The target is the terminase small subunit, with the sequence MYLIECANAYLAAVQLEQKEMDYQTAFAVMMVKKQLQSHVEFLQSEEMKLAEKYGEKDEKGNVKWTERGTFPYRDADAAAGYQKERRALGMTQVEDDFTVQHAPVPEKITPMQLEALEKFIVFGGEG

The starting binder, a nanobody numbered sequentially along its chain, is QVQLQESGGGLVQAGGSLRLSCAASGNSLLMYFVGWYRQAPGKEREFVAAITNDGRTNYADSVKGRFTISRDNAKNTVYLQMNSLKPEDTAVYYCASIILGYWGQGTQVTVSS

Backbone model:
């Protein structure tokens, strides 16, 4: 399983928590978040290191962020280096020790949420 | 249910102060790296300030010296102290979990002359 898949599933689980849900679905979403927490913490820490390595800095040495939640690169070589390392970070393999969850078919779910959760939650089927 | 909740907005006279709060409900991973952004009517959303999990801060030039971002990890909350407010600071203010790309719903700040 790739680290980026863990991050996408974690975000999808967070997004689904904005809805009232039955116990089985609530438990499934909670367990996905719990099982992925350490991987998402790792990804956030490494993303920060990449921003500090490649990002343009202000006078205090802090990364300059833009209005879209990104940062300007120092130059074109920094942009290429960041893209390469970020791709490698997202493609980091993690151990397949996750317990697949089972939940009823939700009334509403986006295609992106469904794709992000497909390895972690089986909807509507017997497990 | 909103997982990032802004509060503390309102109406204030020029020269006044407000403190905004951004709280994550039940999940500290949203607060790892938090930014404040603002959007005035008819304008694009702009960066205001950001704070890392270990307390390093960054500010837009337009707010340096007037705004202070801080965090209380025990309360899972990030604050934006806004001093010496100007009418130009009038906007909806959003907090965001920067790396995860999760946004709050915003709180209105209105600075009257």

All structures and binding effects described here come from prediction, and none has been measured.

The first mutant is L30W + I98V. In the starting design, the binder's Leu30 in CDR1 rests on the target's helical Val14, and its Ile98 in CDR3 lies against Trp65 and Gly69 of a target loop. Predicted binding is greatly reduced, and no reliable complex emerges. Tryptophan may crowd the first site, or the shorter valine may leave a gap at the second.

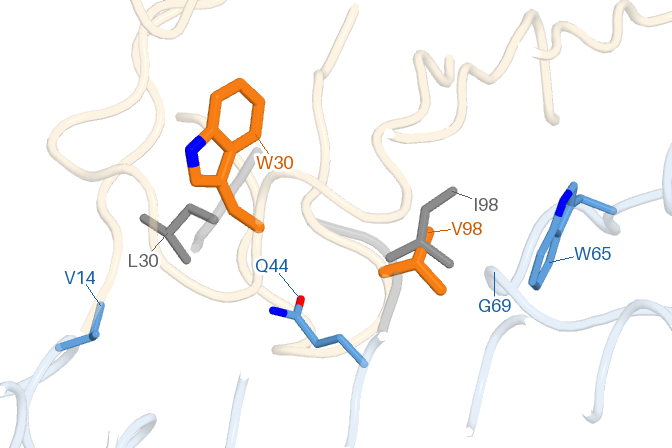
L30W and I98V are laid onto the earlier pose near target Val14, Gln44, Trp65 and Gly69, with old side chains gray, new ones orange and target residues blue. Throughout, dashed lines are the polar contacts of just the one model drawn; the text follows the consensus of the predictions, so the two can differ.

N27G + F33P alters CDR1, where Asn27 only grazes the target's Tyr10 and Lys33, and Phe33 presses on its Met48 and Trp65. The pair sharply reduces predicted binding and leaves the placement uncertain. Proline probably covers little of that nonpolar patch, and both swaps could reshape the loop, since glycine loosens a backbone and proline constrains it.

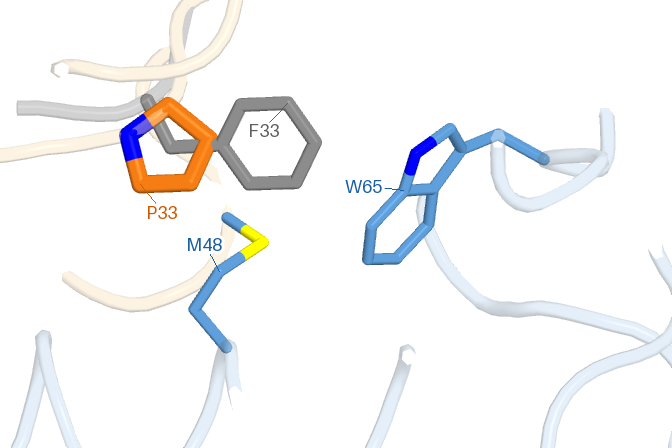
F33P is overlaid on the earlier pose beside target Met48 and Trp65.

In L29R + N58W, the original Leu29 of CDR1 nestles among the target's helical Tyr10, Gln37, Val40 and Glu41. Asn58 of CDR2 meets a target loop, touching Asn62 and hydrogen bonding to Asp58 and the backbone of Val63. Predicted binding is much reduced, with no dependable model of the complex. Likely costs are a charge in a partly nonpolar site and a bulky ring in place of a compact hydrogen-bonding amide.

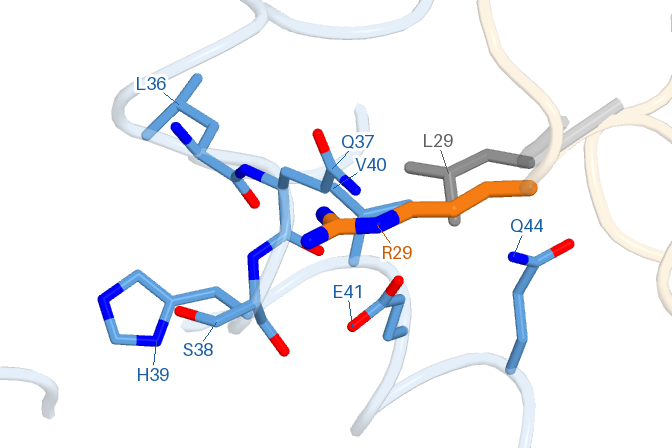
L29R is superimposed on the earlier pose near target Gln37, Val40, Glu41 and Gln44.

N27Y + L29Q replaces the binder's Asn27, at the fringe of target Tyr10 and Lys33, and Leu29, seated against Tyr10, Gln37, Val40 and Glu41. Here predicted binding is strongly reduced, and the binder finds no convincing position. Glutamine's polar tip may suit Tyr10 and Val40 poorly, though the added ring at position 27 could also be responsible.

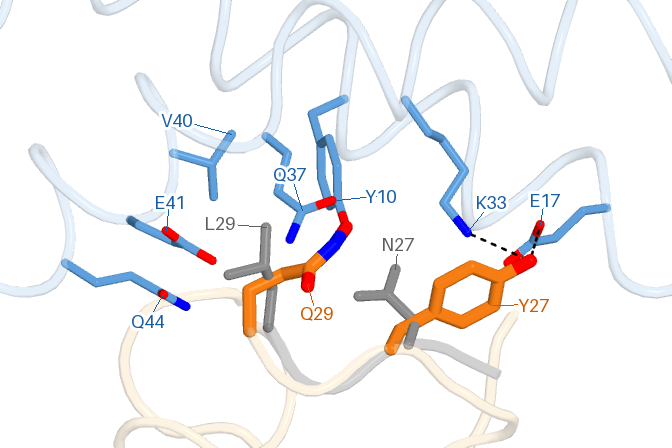
N27Y and L29Q are shown with target Tyr10, Lys33, Gln37, Val40 and Glu41.

T52S + R56Y changes CDR2, where Thr52 touches the target's Met48 and Arg56 forms a salt bridge with its Glu52. The result is a large reduction in predicted binding, without a trustworthy pose. Tyrosine cannot supply the positive charge, and serine lacks threonine's methyl group, so either loss could matter.

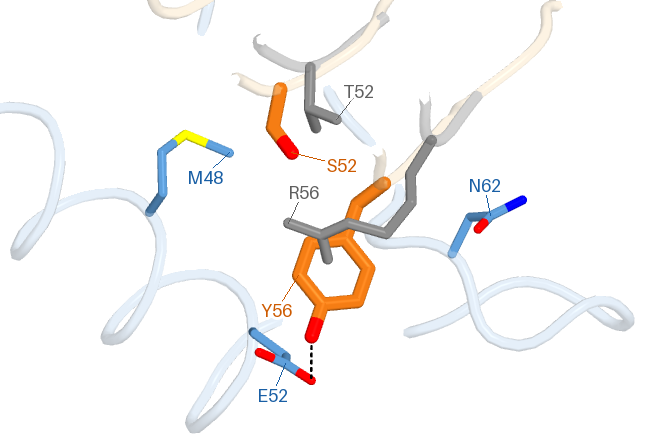
T52S and R56Y appear near target Met48, Glu52 and Asn62.

The mutant L29N + T52G replaces the binder's Leu29, which meets target Tyr10, Gln37, Val40 and Glu41, and Thr52, which meets Met48. Predicted binding is heavily reduced, and the docking is unresolved. Asparagine brings another polar group to position 29, while glycine leaves no side chain for Met48, so nonpolar contact plausibly suffers at both sites.

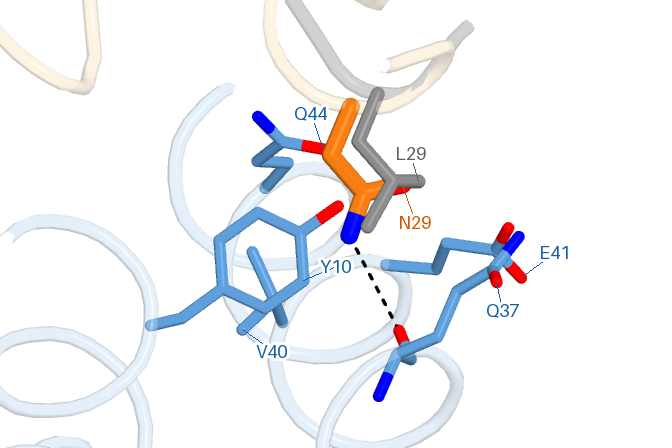
L29N is drawn among target Tyr10, Gln37, Val40, Glu41 and Gln44.

T52I + I98L swaps the binder's Thr52, next to target Met48, and Ile98, next to Trp65 and Gly69. Predicted binding is again greatly reduced, with no credible complex. Both new residues are nonpolar, so shape may be the difficulty: isoleucine is larger than threonine, and leucine branches farther from the backbone than isoleucine.

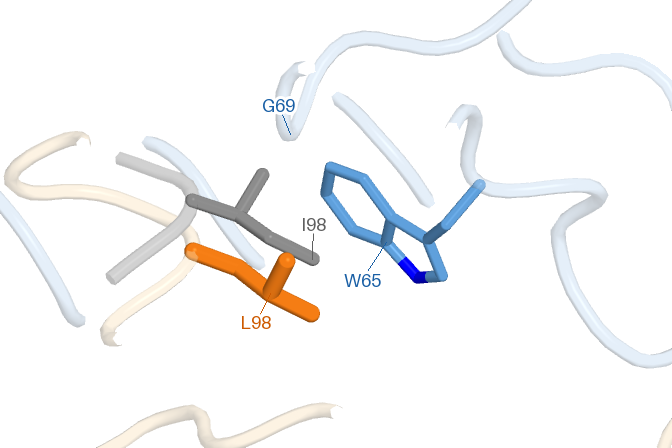
I98L is shown beside target Trp65 and Gly69.

Y32L + F33Y changes neighbors in CDR1. Tyr32 lies on the target's helical Gln44 and Ser45, and Phe33 on its Met48 and Trp65. This combination leaves predicted binding much reduced and the pose in doubt. Position 32 may need a flat ring against the helix, or the hydroxyl added at position 33 may fit poorly in nonpolar surroundings.

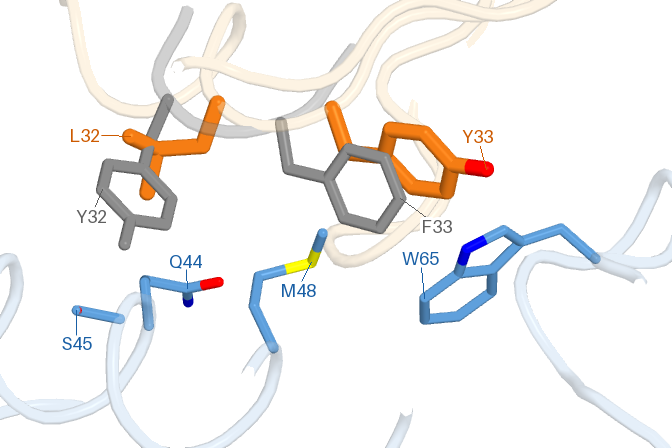
Y32L and F33Y appear with target Gln44, Ser45, Met48 and Trp65.

Y32F + F33L revisits the binder's Tyr32, against target Gln44 and Ser45, and Phe33, against Met48 and Trp65. Predicted binding is greatly improved, and this mutant becomes the current lead. Phe32 keeps the tyrosine's contacts and also reaches Met48, while Leu33 still meets Met48 and Trp65. Elsewhere, binder Leu30 loses contact with Val14, and Asn58 stops packing against Asn62. A ring without a hydroxyl, beside a smaller nonpolar neighbor, probably fits more snugly around Met48, although neither swap can be credited alone.

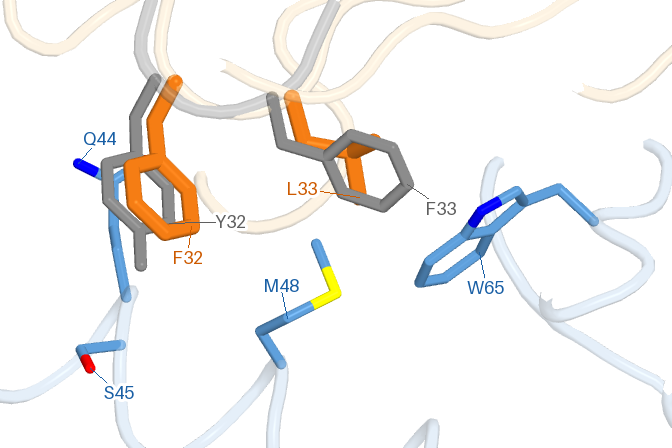
Y32F and F33L are drawn against target Gln44, Ser45, Met48 and Trp65.

N58I + S97T is built on that design, in which the binder's Asn58 hydrogen bonds to target Asp58, and Ser97 of CDR3 just brushes Gln44. Relative to the current lead, predicted binding is sharply reduced, and no firm pose is found. Isoleucine may be too greasy for the polar loop it faces, or threonine's extra methyl may disturb the base of CDR3.

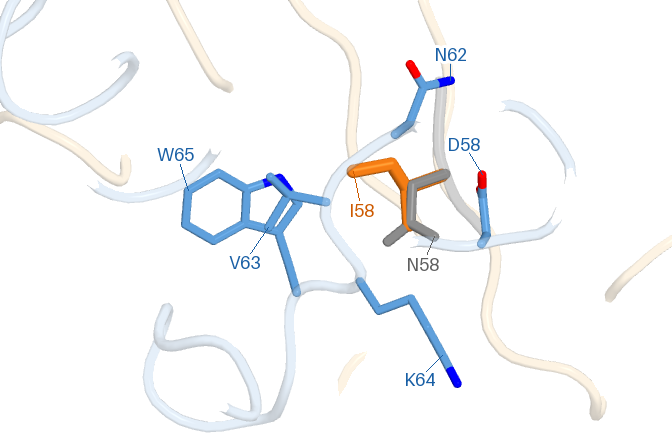
N58I is laid onto the earlier pose near target Asp58, Asn62 and Val63.

In F32R + I99F, the outgoing Phe32 covers the target's Gln44, Ser45 and Met48, and Ile99 of CDR3 leans on its Gln44 and Glu47. A steep reduction in predicted binding follows, with the arrangement left unclear. Arginine puts a flexible, charged chain where a nonpolar ring sat, and phenylalanine may be too broad for position 99.

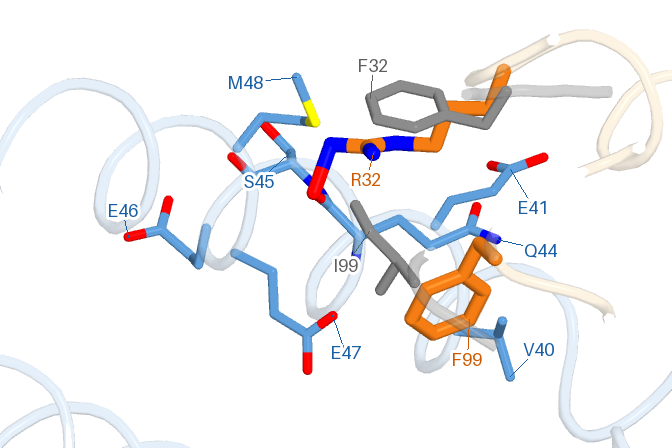
F32R and I99F are shown near target Gln44, Ser45, Glu47 and Met48.

L29S + F32I replaces the binder's Leu29 and Phe32. The leucine contacts target Tyr10, Gln37, Val40 and Glu41 and hydrogen bonds through its backbone to Gln44, and the ring spans Gln44, Ser45 and Met48. Predicted binding is strongly reduced, with no reliable placement. Serine is one more polar residue at position 29, and isoleucine, like leucine before it, probably cannot stand in for a ring at position 32.

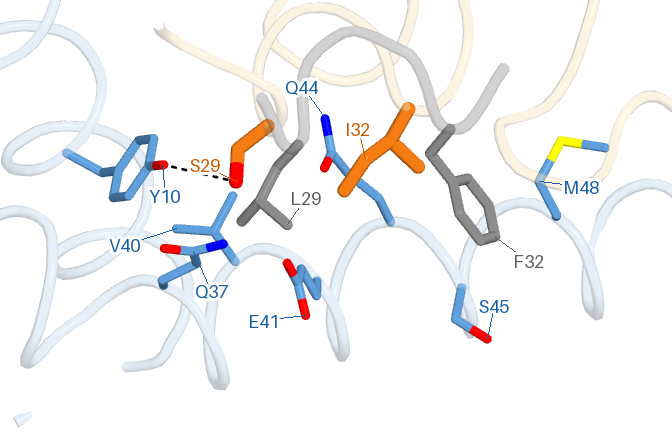
L29S and F32I appear with target Tyr10, Val40, Gln44, Ser45 and Met48.

S28R + L29A pairs a swap at CDR1's Ser28, which has no lasting contact, with one at Leu29, which lies against target Tyr10, Gln37, Val40 and Glu41. Predicted binding is improved, and the mutant takes over as the current lead. Ala29 retains Tyr10, Val40 and the backbone hydrogen bond to Gln44, while Arg28 now lies along Gln37 and forms a salt bridge with Glu41. The binder's Asn27 gains a hydrogen bond to Lys33, though its Leu33 loses Met48 and its Tyr102 loses Gln15. The likely gain is a division of labor, with alanine serving the nonpolar part of the site and arginine the polar, acidic part.

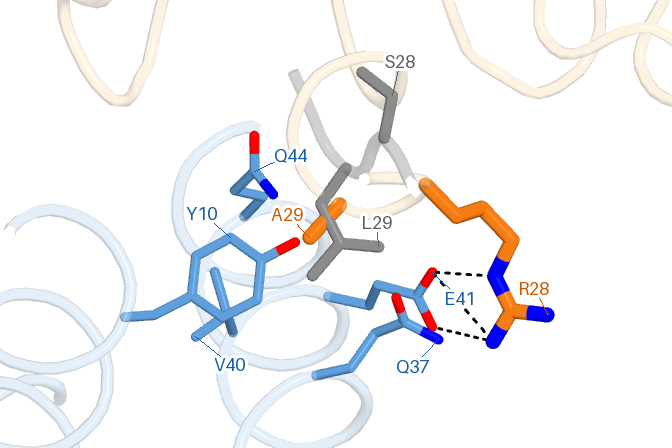
S28R and L29A are drawn with target Tyr10, Gln37, Val40, Glu41 and Gln44.

N58S + G101N starts from this design, where binder Asn58 touches target Asn62 and hydrogen bonds to the Val63 backbone, and Gly101 of CDR3 has no steady partner. Predicted binding is essentially unchanged, so neither swap is kept. Ser58 only skims Asp58, Asn62, Val63 and Trp65, and Asn101 grazes Arg68. The asparagine's hydrogen bond thus seems dispensable, which suggests that any trouble with tryptophan or isoleucine at position 58 comes from bulk or nonpolar character.

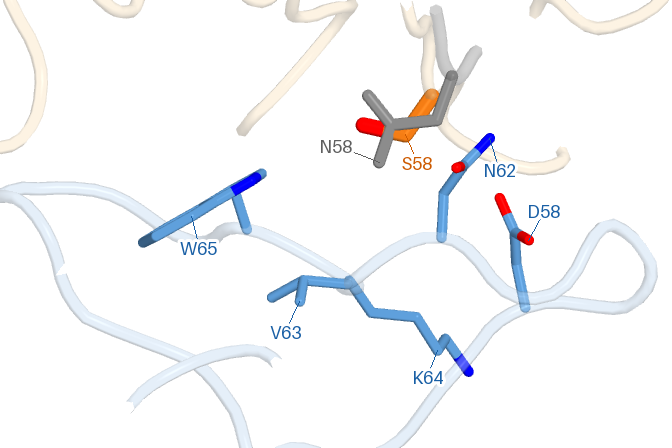
N58S is shown near target Asp58, Asn62, Val63 and Trp65.

N58S + I99L replaces the binder's Asn58, beside target Asn62 and Val63, along with Ile99, which in the current lead contacts Gln44, Glu47 and Met48. The pair leaves predicted binding about the same and is not carried forward. Ser58 again makes only glancing contact, Leu99 keeps Gln44 and Glu47 but trades Met48 for Trp65, and Arg28 adds a backbone hydrogen bond to Gln37. These small gains and losses may cancel.

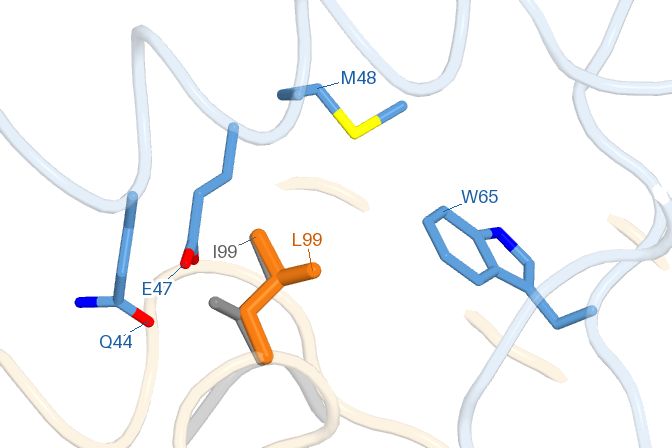
I99L appears among target Gln44, Glu47, Met48 and Trp65.

In N27W + L100S, the binder's original Asn27 hydrogen bonds to target Lys33, and Leu100 of CDR3 rests on Val40 and Gln44. Predicted binding is greatly reduced, and no convincing complex forms. Tryptophan cannot accept the lysine's hydrogen bond as the amide can, and serine gives up nonpolar cover on the helix, so either may contribute.

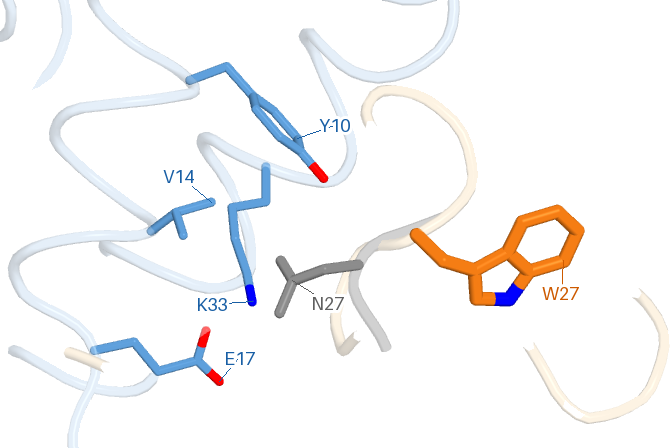
N27W is overlaid on the earlier pose near target Tyr10, Val14, Glu17 and Lys33.

I99L + G101N changes CDR3 at Ile99, which meets target Gln44, Glu47 and Met48, and at Gly101, which has no regular contact. There is no appreciable change in predicted binding, and the current lead stands. Leu99 lies on Gln44 and Trp65, Asn101 brushes Arg68, and the binder's Phe32 and Thr52 both lose Met48. The contacts do not explain why those losses cost so little.

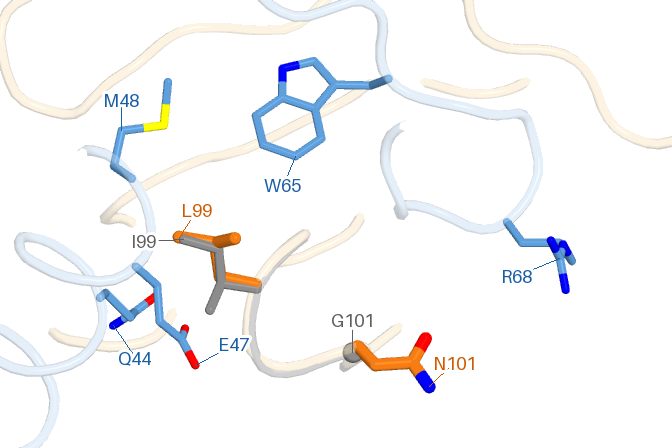
I99L and G101N are drawn near target Gln44, Glu47, Met48, Trp65 and Arg68.

I98T + I99F replaces adjacent CDR3 isoleucines, the first against target Trp65 and Gly69, the second against Gln44, Glu47 and Met48. Predicted binding is much reduced, with no dependable pose. Threonine may be too small and polar for the tryptophan, and phenylalanine may again overfill a site that accommodates leucine.

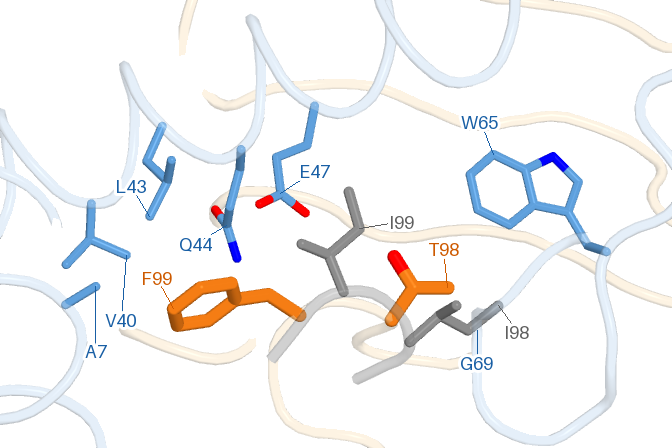
I98T and I99F are shown with target Gln44, Glu47, Trp65 and Gly69.

The best design overall carries S28R + L29A + Y32F + F33L, all in CDR1. Its predicted binding is greatly improved over the start, though the modelled interface is only moderately certain. Its sequence is QVQLQESGGGLVQAGGSLRLSCAASGNRALMFLVGWYRQAPGKEREFVAAITNDGRTNYADSVKGRFTISRDNAKNTVYLQMNSLKPEDTAVYYCASIILGYWGQGTQVTVSS

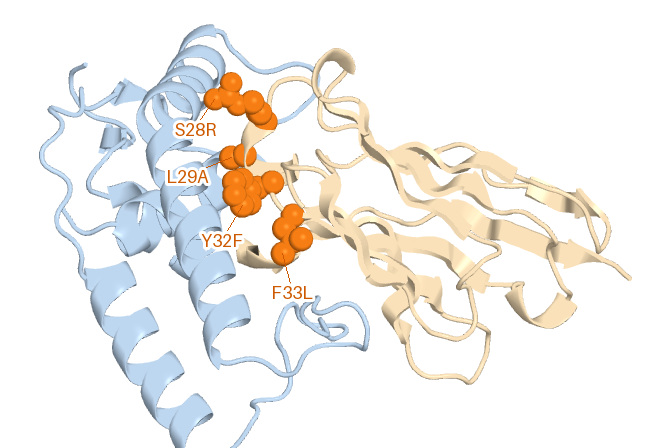
The final complex shows the target in pale blue and the binder in pale orange, with side chains that differ from the start as orange spheres.

Against this target, the predictions favor nonpolar cover of the helical surface around Val40, Gln44 and Met48 and of the loop's Trp65. On the binder, that means phenylalanine at 32, leucine at 33, isoleucine at 98, isoleucine or leucine at 99, and leucine at 100, with alanine at 29 facing Tyr10 and Val40 and threonine retained at 52. Positive charges complement the target's glutamates: Arg28 pairs with Glu41, Arg56 with Glu52, and framework Lys64 with Glu59. Compact polar residues suit the edges, with asparagine at 27 and asparagine or serine at 58.

The predictions disfavor polar or charged residues at binder position 29, loss of the ring at 32, proline or tyrosine at 33, large rings at 27, 30, 58 and 99, and even modest changes at 52 and 98. Because every swap comes with a partner, these preferences are inferences, firmest where several mutants agree.